# Varying a minibinder against a Chloroflexota cytotoxin

The target was a cytotoxin from Chloroflexota, or possibly one domain of it.

Target sequence: MPIELTKRFIKQYARLPKAIQQKVDKALALLDTDFRHPGLRSHPIESAPGVIEAYVDRKYRMTFERHGDSLIMRNVDNHDDCLRQP

Starting binder: SDDERFSAEGLLRYLEAHLAKGDVDEFVFALIRFFVKNVKSARRQRRLVNALEYAIEHGNVTEGERERLKELLEEAKKAHAEQAAAEAAAQ

Backbone model:
Amino acid sequence: MPIELTKRFIKQYARLPKAIQQKVDKALALLDTDFRHPGLRSHPIESAPGVIEAYVDRKYRMTFERHGDSLIMRNVDNHDDCLRQP
Amino acid sequence: SDDERFSAEGLLRYLEAHLAKGDVDEFVFALIRFFVKNVKSARRQRRLVNALEYAIEHGNVTEGERERLKELLEEAKKAHAEQAAAEAAAQ
């Protein structure tokens, strides 16, 4: 599925530690192949209808939404902040 | 705005414009790194390599910025070579 980035996602990505950026890069590769890949642990966010949260690692999450055949990346941050502003 | 969306082509055009002017900061550097790791198109990767070479040679950048661009250029060249081989093998 084609992945598009929001400016917000890019800004948040740029602030991440390099090691976390590398994990995000791997997670994006999985999303591009199959957003239902078990390693992503993708799930809807109740407080933000239409927004899906995916796992990056123990502390970090990323959020996206689907528009037609595209995935639109919204945020990447620590879990609490990602849920606060998905 | 922060809701602005970038396709792979849109991101590449953004980077080309900033590199042509020597307008590089931490945001631009992170975008180049993202592109190198995530955009799987040899043609687009070649365009990024060309833009990096131009900025290194002609850009109004500091010596520190030039060194960081040189590091990214080597990563971009490696990514391009790997992707070009993969695409050739797939034909």
């Amino acid at each position: 599925m084609p992945i598009e980035l929001t400016k917000r996602f890019i800004k948040q990505y740029a602030r991440l530690p390099k090691a976390i950026q590398q994990k995000v890069d791997k997670a994006l590769a999985l999303l591009d192949t199959d957003f239902r890949h078990p390693g992503l642990r993708s799930h809807p966010i109740e407080s933000a209808p239409g927004v899906i949260e995916a796992y990056v690692d123990r502390k970090y999450r990323m959020t996206f939404e689907r528009h037609g055949d595209s995935l639109i990346m919204r945020n990447v941050d620590n879990h609490d902040d990602c849920l606060r502003q998905p | 705005s922060d809701d602005e969306r970038f396709s792979a082509e849109g991101l590449l055009r953004y980077l080309e414009a900033h590199l042509a002017k020597g307008d590089v900061d931490e945001f631009v550097f992170a975008l180049i790194r993202f592109f190198v790791k995530n955009v799987k198109s040899a043609r687009r990767q070649r365009r990024l390599v060309n833009a990096l070479e131009y900025a290194i040679e002609h850009g109004n950048v500091t010596e520190g910025e030039r060194e960081r661009l040189k590091e990214l250029l080597e990563e971009a060249k490696k990514a391009h070579a790997e992707q070009a081989a993969a695409e050739a093998a797939a034909q």

All structures and binding effects here were computed rather than measured, so experiments could tell a different story.

## 1. K37N

Following K37N, the binder was predicted to bind the target more strongly. The lysine, on the binder's second helix, had rested against target D25 without forming a salt bridge. Asparagine kept that contact and added a hydrogen bond to D25, suggesting that a short polar group was better placed to meet the aspartate. This variant became the parent.

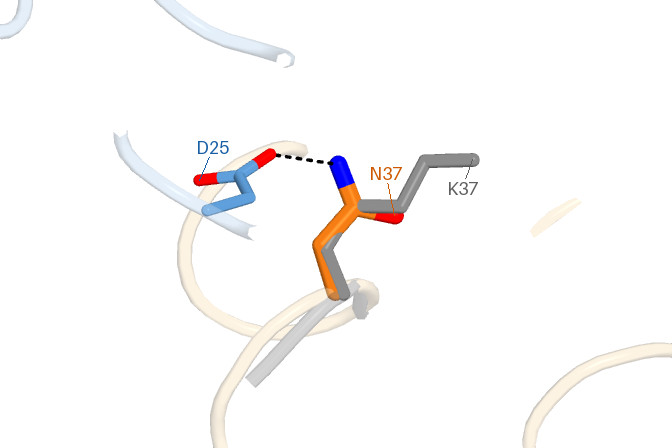
K37N beside target D25, with the old side chain in gray, the new one in orange and the target residue in blue. These views use one predicted model apiece and draw its polar contacts as dashes; the text counts only contacts that most of the models share.

## 2. N38K

When introduced into the parent, N38K severely impaired predicted binding. The asparagine, also on helix 2, had formed a hydrogen bond with target D25, whereas the lysine could not be placed reliably. A positive charge near an aspartate looks attractive on paper, but the longer side chain may have been unable to reproduce that close pairing. N38 stayed.

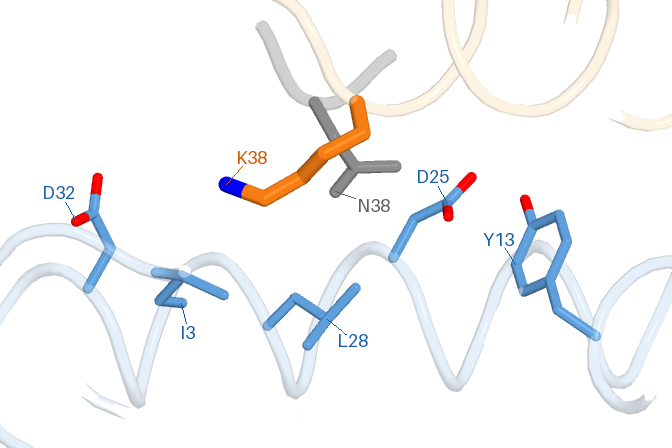
N38K with target I3, Y13, D25, L28 and D32.

## 3. N37S

With N37S, the binder was expected to bind about as tightly as the parent. Serine touched target D25 and hydrogen-bonded to it, as asparagine had, while binder R33 picked up a hydrogen bond to target Q21. Either small polar side chain seemed able to do the job, and the parent kept N37.

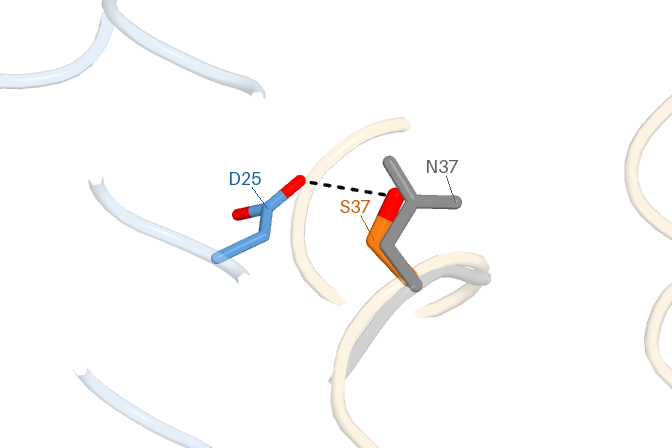
N37S next to target D25.

## 4. F34N

Following F34N, the binder was predicted to bind far more weakly. The phenylalanine had reached from helix 2 into a hydrophobic patch formed by target L5, Y13 and L28. The asparagine's position was uncertain, but a small polar amide would probably cover that patch much less effectively than an aromatic ring. The substitution was dropped.

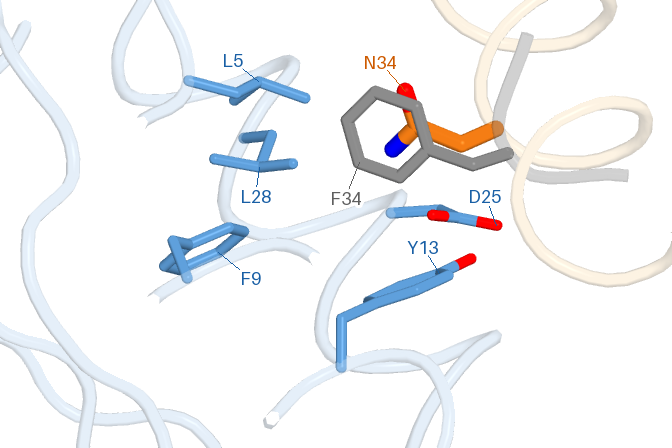
F34N among target L5, F9, Y13, D25 and L28.

## 5. E4Y

Introducing E4Y impaired modelled binding. Binder E4, in the loop near the N-terminus, had made a backbone-to-backbone hydrogen bond with target K7, and the tyrosine had no dependable placement. Such a bond does not require a particular side chain, so the contacts left the loss unexplained. The parent retained its glutamate.

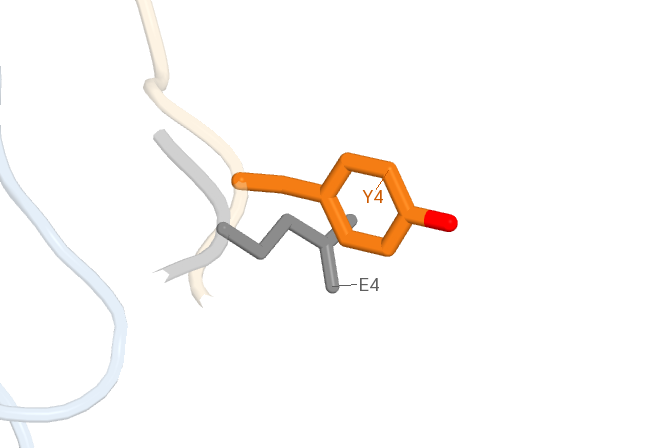
E4Y, with no target residue near enough to be drawn.

## 6. R5E

With R5E, the binder was expected to bind less tightly. Both the old and the new loop residue lay against target I72, but glutamate also brought a negative charge close to target E4. Repulsion between the acidic side chains was the likely cost, and the arginine remained.

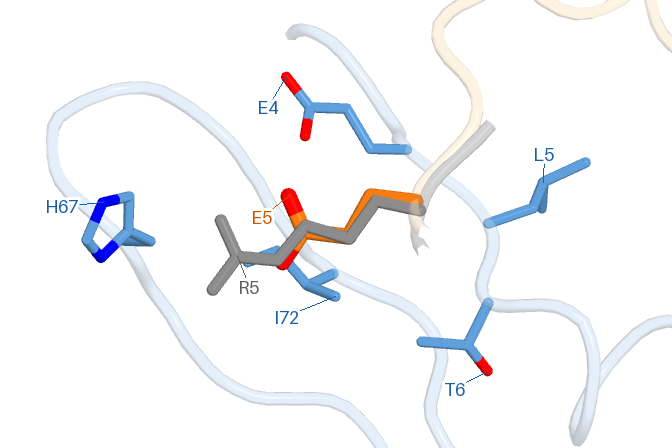
R5E alongside target E4, L5, T6, H67 and I72.

## 7. R33L

Following R33L, the binder was predicted to bind much more strongly. In the parent, this helix 2 arginine had sat near the similarly charged target K18. Leucine removed that pairing and settled against target Y13, plausibly trading repulsion for a useful hydrophobic contact.

Other contacts shifted too. Binder N37 switched its hydrogen bond from target D25 to Y13, binder F27 met target K7, and binder N38 nestled against target D25. Binder F6 and A30 lost touch with target I10 and A14, respectively. R33L joined K37N in the parent.

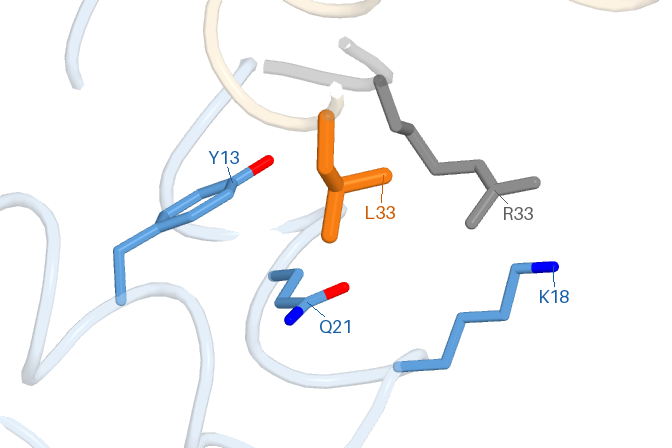
R33L with target Y13, K18 and Q21.

## 8. N38R

When introduced into this parent, N38R sharply reduced predicted binding. Arginine gave up the asparagine's hydrogen bond and close contact with target D25, reaching instead to target L28 and forming a salt bridge with target D32. Binder L33 also came away from target Y13. Together with N38K, this suggested that a long basic side chain suited the site poorly, even with an acidic partner available. The parent was unchanged.

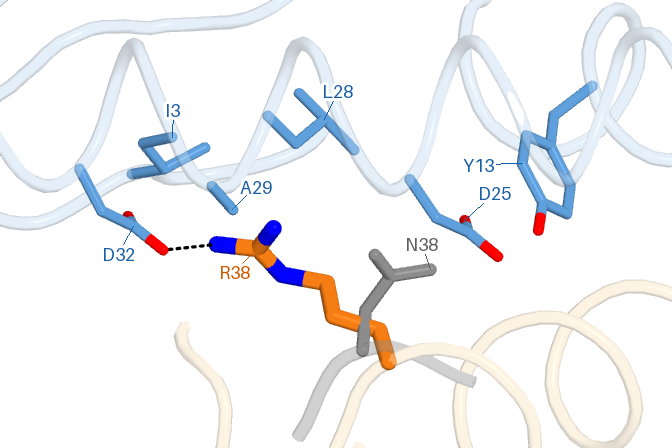
N38R amid target I3, Y13, D25, L28, A29 and D32.

## 9. L31G

With L31G, the binder was expected to bind more tightly. Leucine had leaned on target I10, which glycine only grazed. However, binder L11 and A30 now reached I10, and binder L33 gained contact with target A14. Glycine usually makes a helix less stable, but removing this side chain from helix 2 may have let the surrounding residues close in on the target. L31G was carried forward with K37N and R33L.

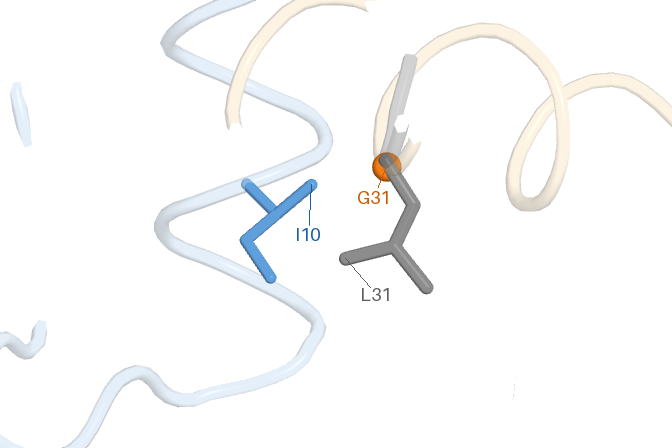
L31G opposite target I10.

## 10. F27Y

Following F27Y, the binder was predicted to bind more weakly. At this helix 2 position, both rings lay against target K7, I10 and K11, so the contacts offered no explanation. The added hydroxyl might have been awkward to accommodate without a hydrogen-bonding partner. The parent kept F27.

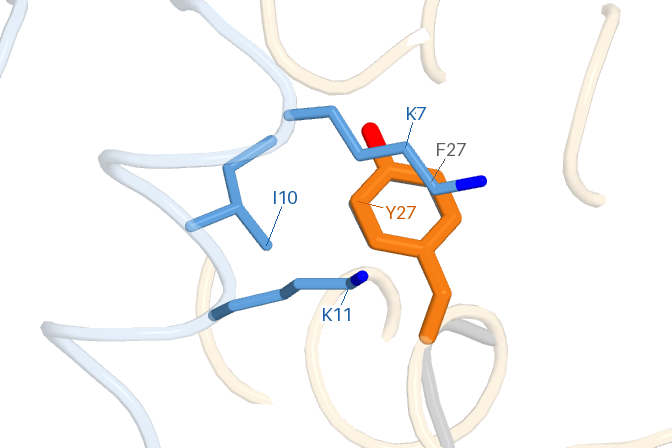
F27Y against target K7, I10 and K11.

## 11. G64E

When introduced into the parent, G64E had essentially no effect on computed binding. Neither glycine nor glutamate made lasting contact with the target from this spot on helix 4, which was consistent with the neutral result. The substitution was not retained.

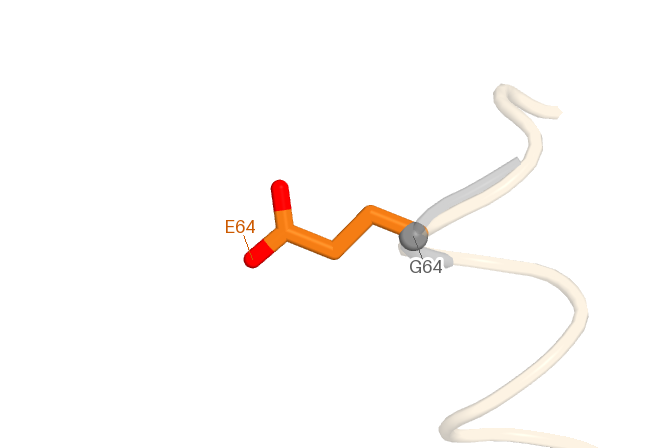
G64E, with no target residue close enough to show.

## 12. F6E

With F6E, the binder was expected to bind far less tightly. This loop position kept its backbone hydrogen bond with target L5 but lost the ring's contact with target K7. The backbone bond between binder E4 and target K7 also disappeared, as did the contact between binder A30 and target I10.

New contacts from binder D2, R5 and F34 to target K7, E4 and F9, respectively, did not compensate. The ring had probably helped seat the loop against the target, and F6 stayed.

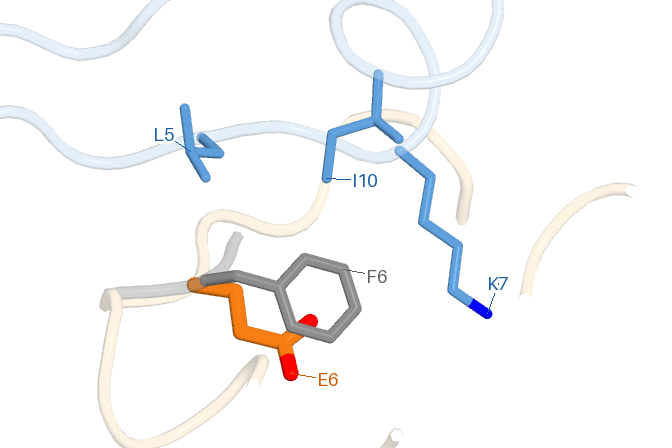
F6E near target L5, K7 and I10.

## 13. F27D

Following F27D, the binder was predicted to bind about as strongly as before. Aspartate lost the ring's packing against target K7 and I10, still touched K11, and formed salt bridges with both lysines. Binder E4 gained a salt bridge to target K7, while binder F6 and Y14 reached target I10 and K7, respectively. Binder N38 fitted less snugly against target D25. Charge pairing and the new neighboring contacts apparently offset the missing ring, but the parent was not replaced.

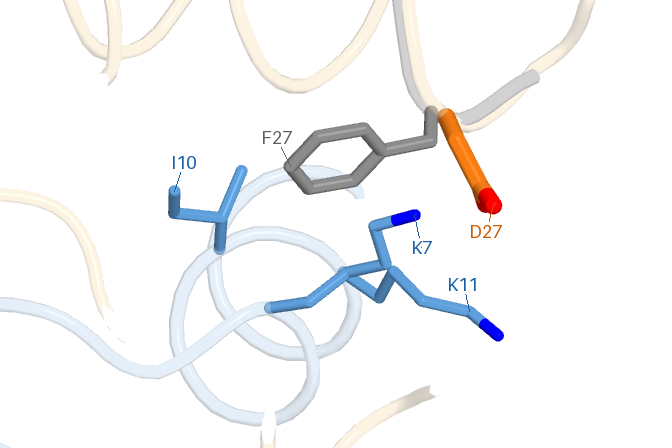
F27D with target K7, I10 and K11.

## 14. R5P

Introducing R5P left modelled binding roughly unchanged. Proline preserved the contact with target I72 and also touched target E4. Binder D2 gained packing against target K7, and binder F6 against target L5 and T6. In exchange, binder E4 lost its backbone bond to target K7, and binder A30 parted from target I10. Read alongside R5E, this suggested that losing the positive charge mattered less than adding a negative one. The parent kept R5.

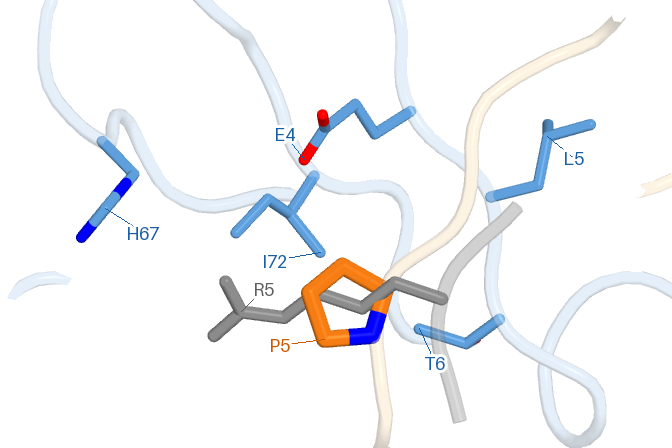
R5P beside target E4, L5, T6, H67 and I72.

## 15. E4D

With E4D, the binder was expected to bind about as tightly as the parent. The shorter acidic residue maintained the backbone hydrogen bond to target K7, although binder A30 lost contact with target I10. Unlike tyrosine, aspartate seemed similar enough to glutamate to suit the loop. It was not carried forward.

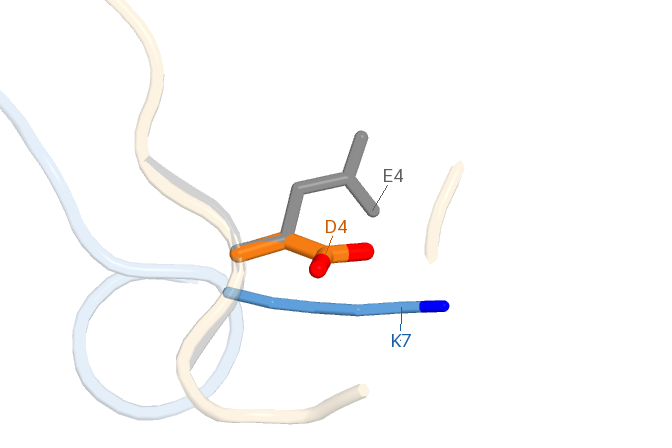
E4D next to target K7.

## 16. G31F

Following G31F, the binder was predicted to bind much more weakly. Where glycine had only brushed target I10, phenylalanine pressed against both I10 and K7. Meanwhile, binder F27, A30 and L33 lost their respective contacts with target K7, I10 and A14. The ring probably propped the surfaces apart, in keeping with the gain when leucine was removed in step 9. Glycine remained.

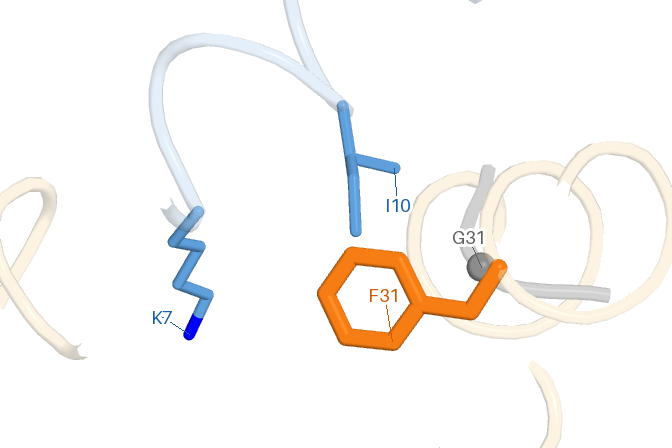
G31F facing target K7 and I10.

## 17. F34R

When introduced into the parent, F34R impaired predicted binding. Arginine preserved the phenylalanine's contacts with target L5, I10 and Y13 but no longer reached L28. Its hydrocarbon stem may have partly stood in for the ring in a way asparagine could not, although its charged tip was a poor match for a hydrophobic patch. The parent kept F34.

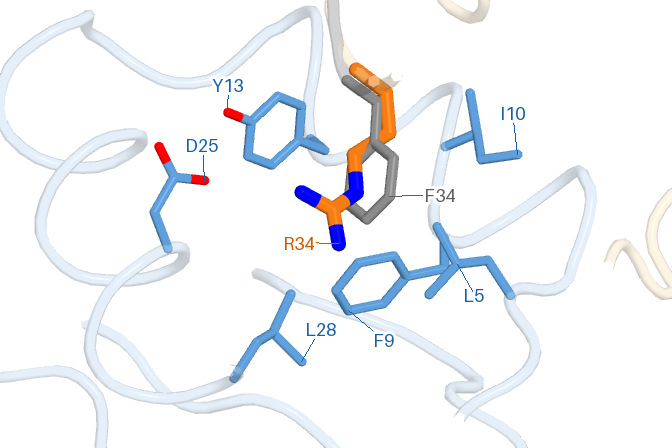
F34R among target L5, F9, I10, Y13, D25 and L28.

## What this target wants from a binder

The best design of the series was the parent from step 9, carrying L31G/R33L/K37N. It ranked far above the starting binder in predicted binding, and its interface was modelled with confidence.

Final sequence: SDDERFSAEGLLRYLEAHLAKGDVDEFVFAGILFFVNNVKSARRQRRLVNALEYAIEHGNVTEGERERLKELLEEAKKAHAEQAAAEAAAQ

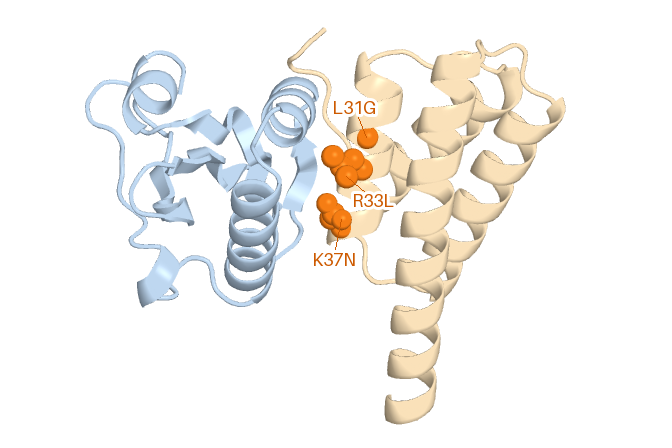
The final complex, with the target in pale blue, the binder in pale orange and the L31G/R33L/K37N substitutions as orange spheres.

The predictions favored an interface carried mainly by the binder's N-terminal loop and helix 2. In the loop, D2, E4 and F6 hydrogen-bonded to the target backbone around L5, K7 and R8. Side chains still mattered there. Binder position 6 strongly preferred phenylalanine to glutamate, position 4 accepted either acidic residue but did worse with tyrosine, and position 5 tolerated arginine or proline better than a negative charge beside target E4.

On helix 2, the predictions favored an aromatic ring at position 34 for target L5, I10, Y13 and L28, and leucine at 33 for target Y13 and A14. Position 31 did best with glycine, apparently leaving room for binder L11 and A30 to meet target I10. Short polar residues suited 37 and 38, where the final asparagines hydrogen-bonded to target Y13 and D25, respectively. Binder position 27 could engage target K7 and K11 through either phenylalanine packing or aspartate salt bridges.

The choices to avoid on that helix, according to the predictions, were tyrosine at 27, bulk at 31, a polar or charged replacement for F34, and the long basic side chains tried at 33, 37 and 38.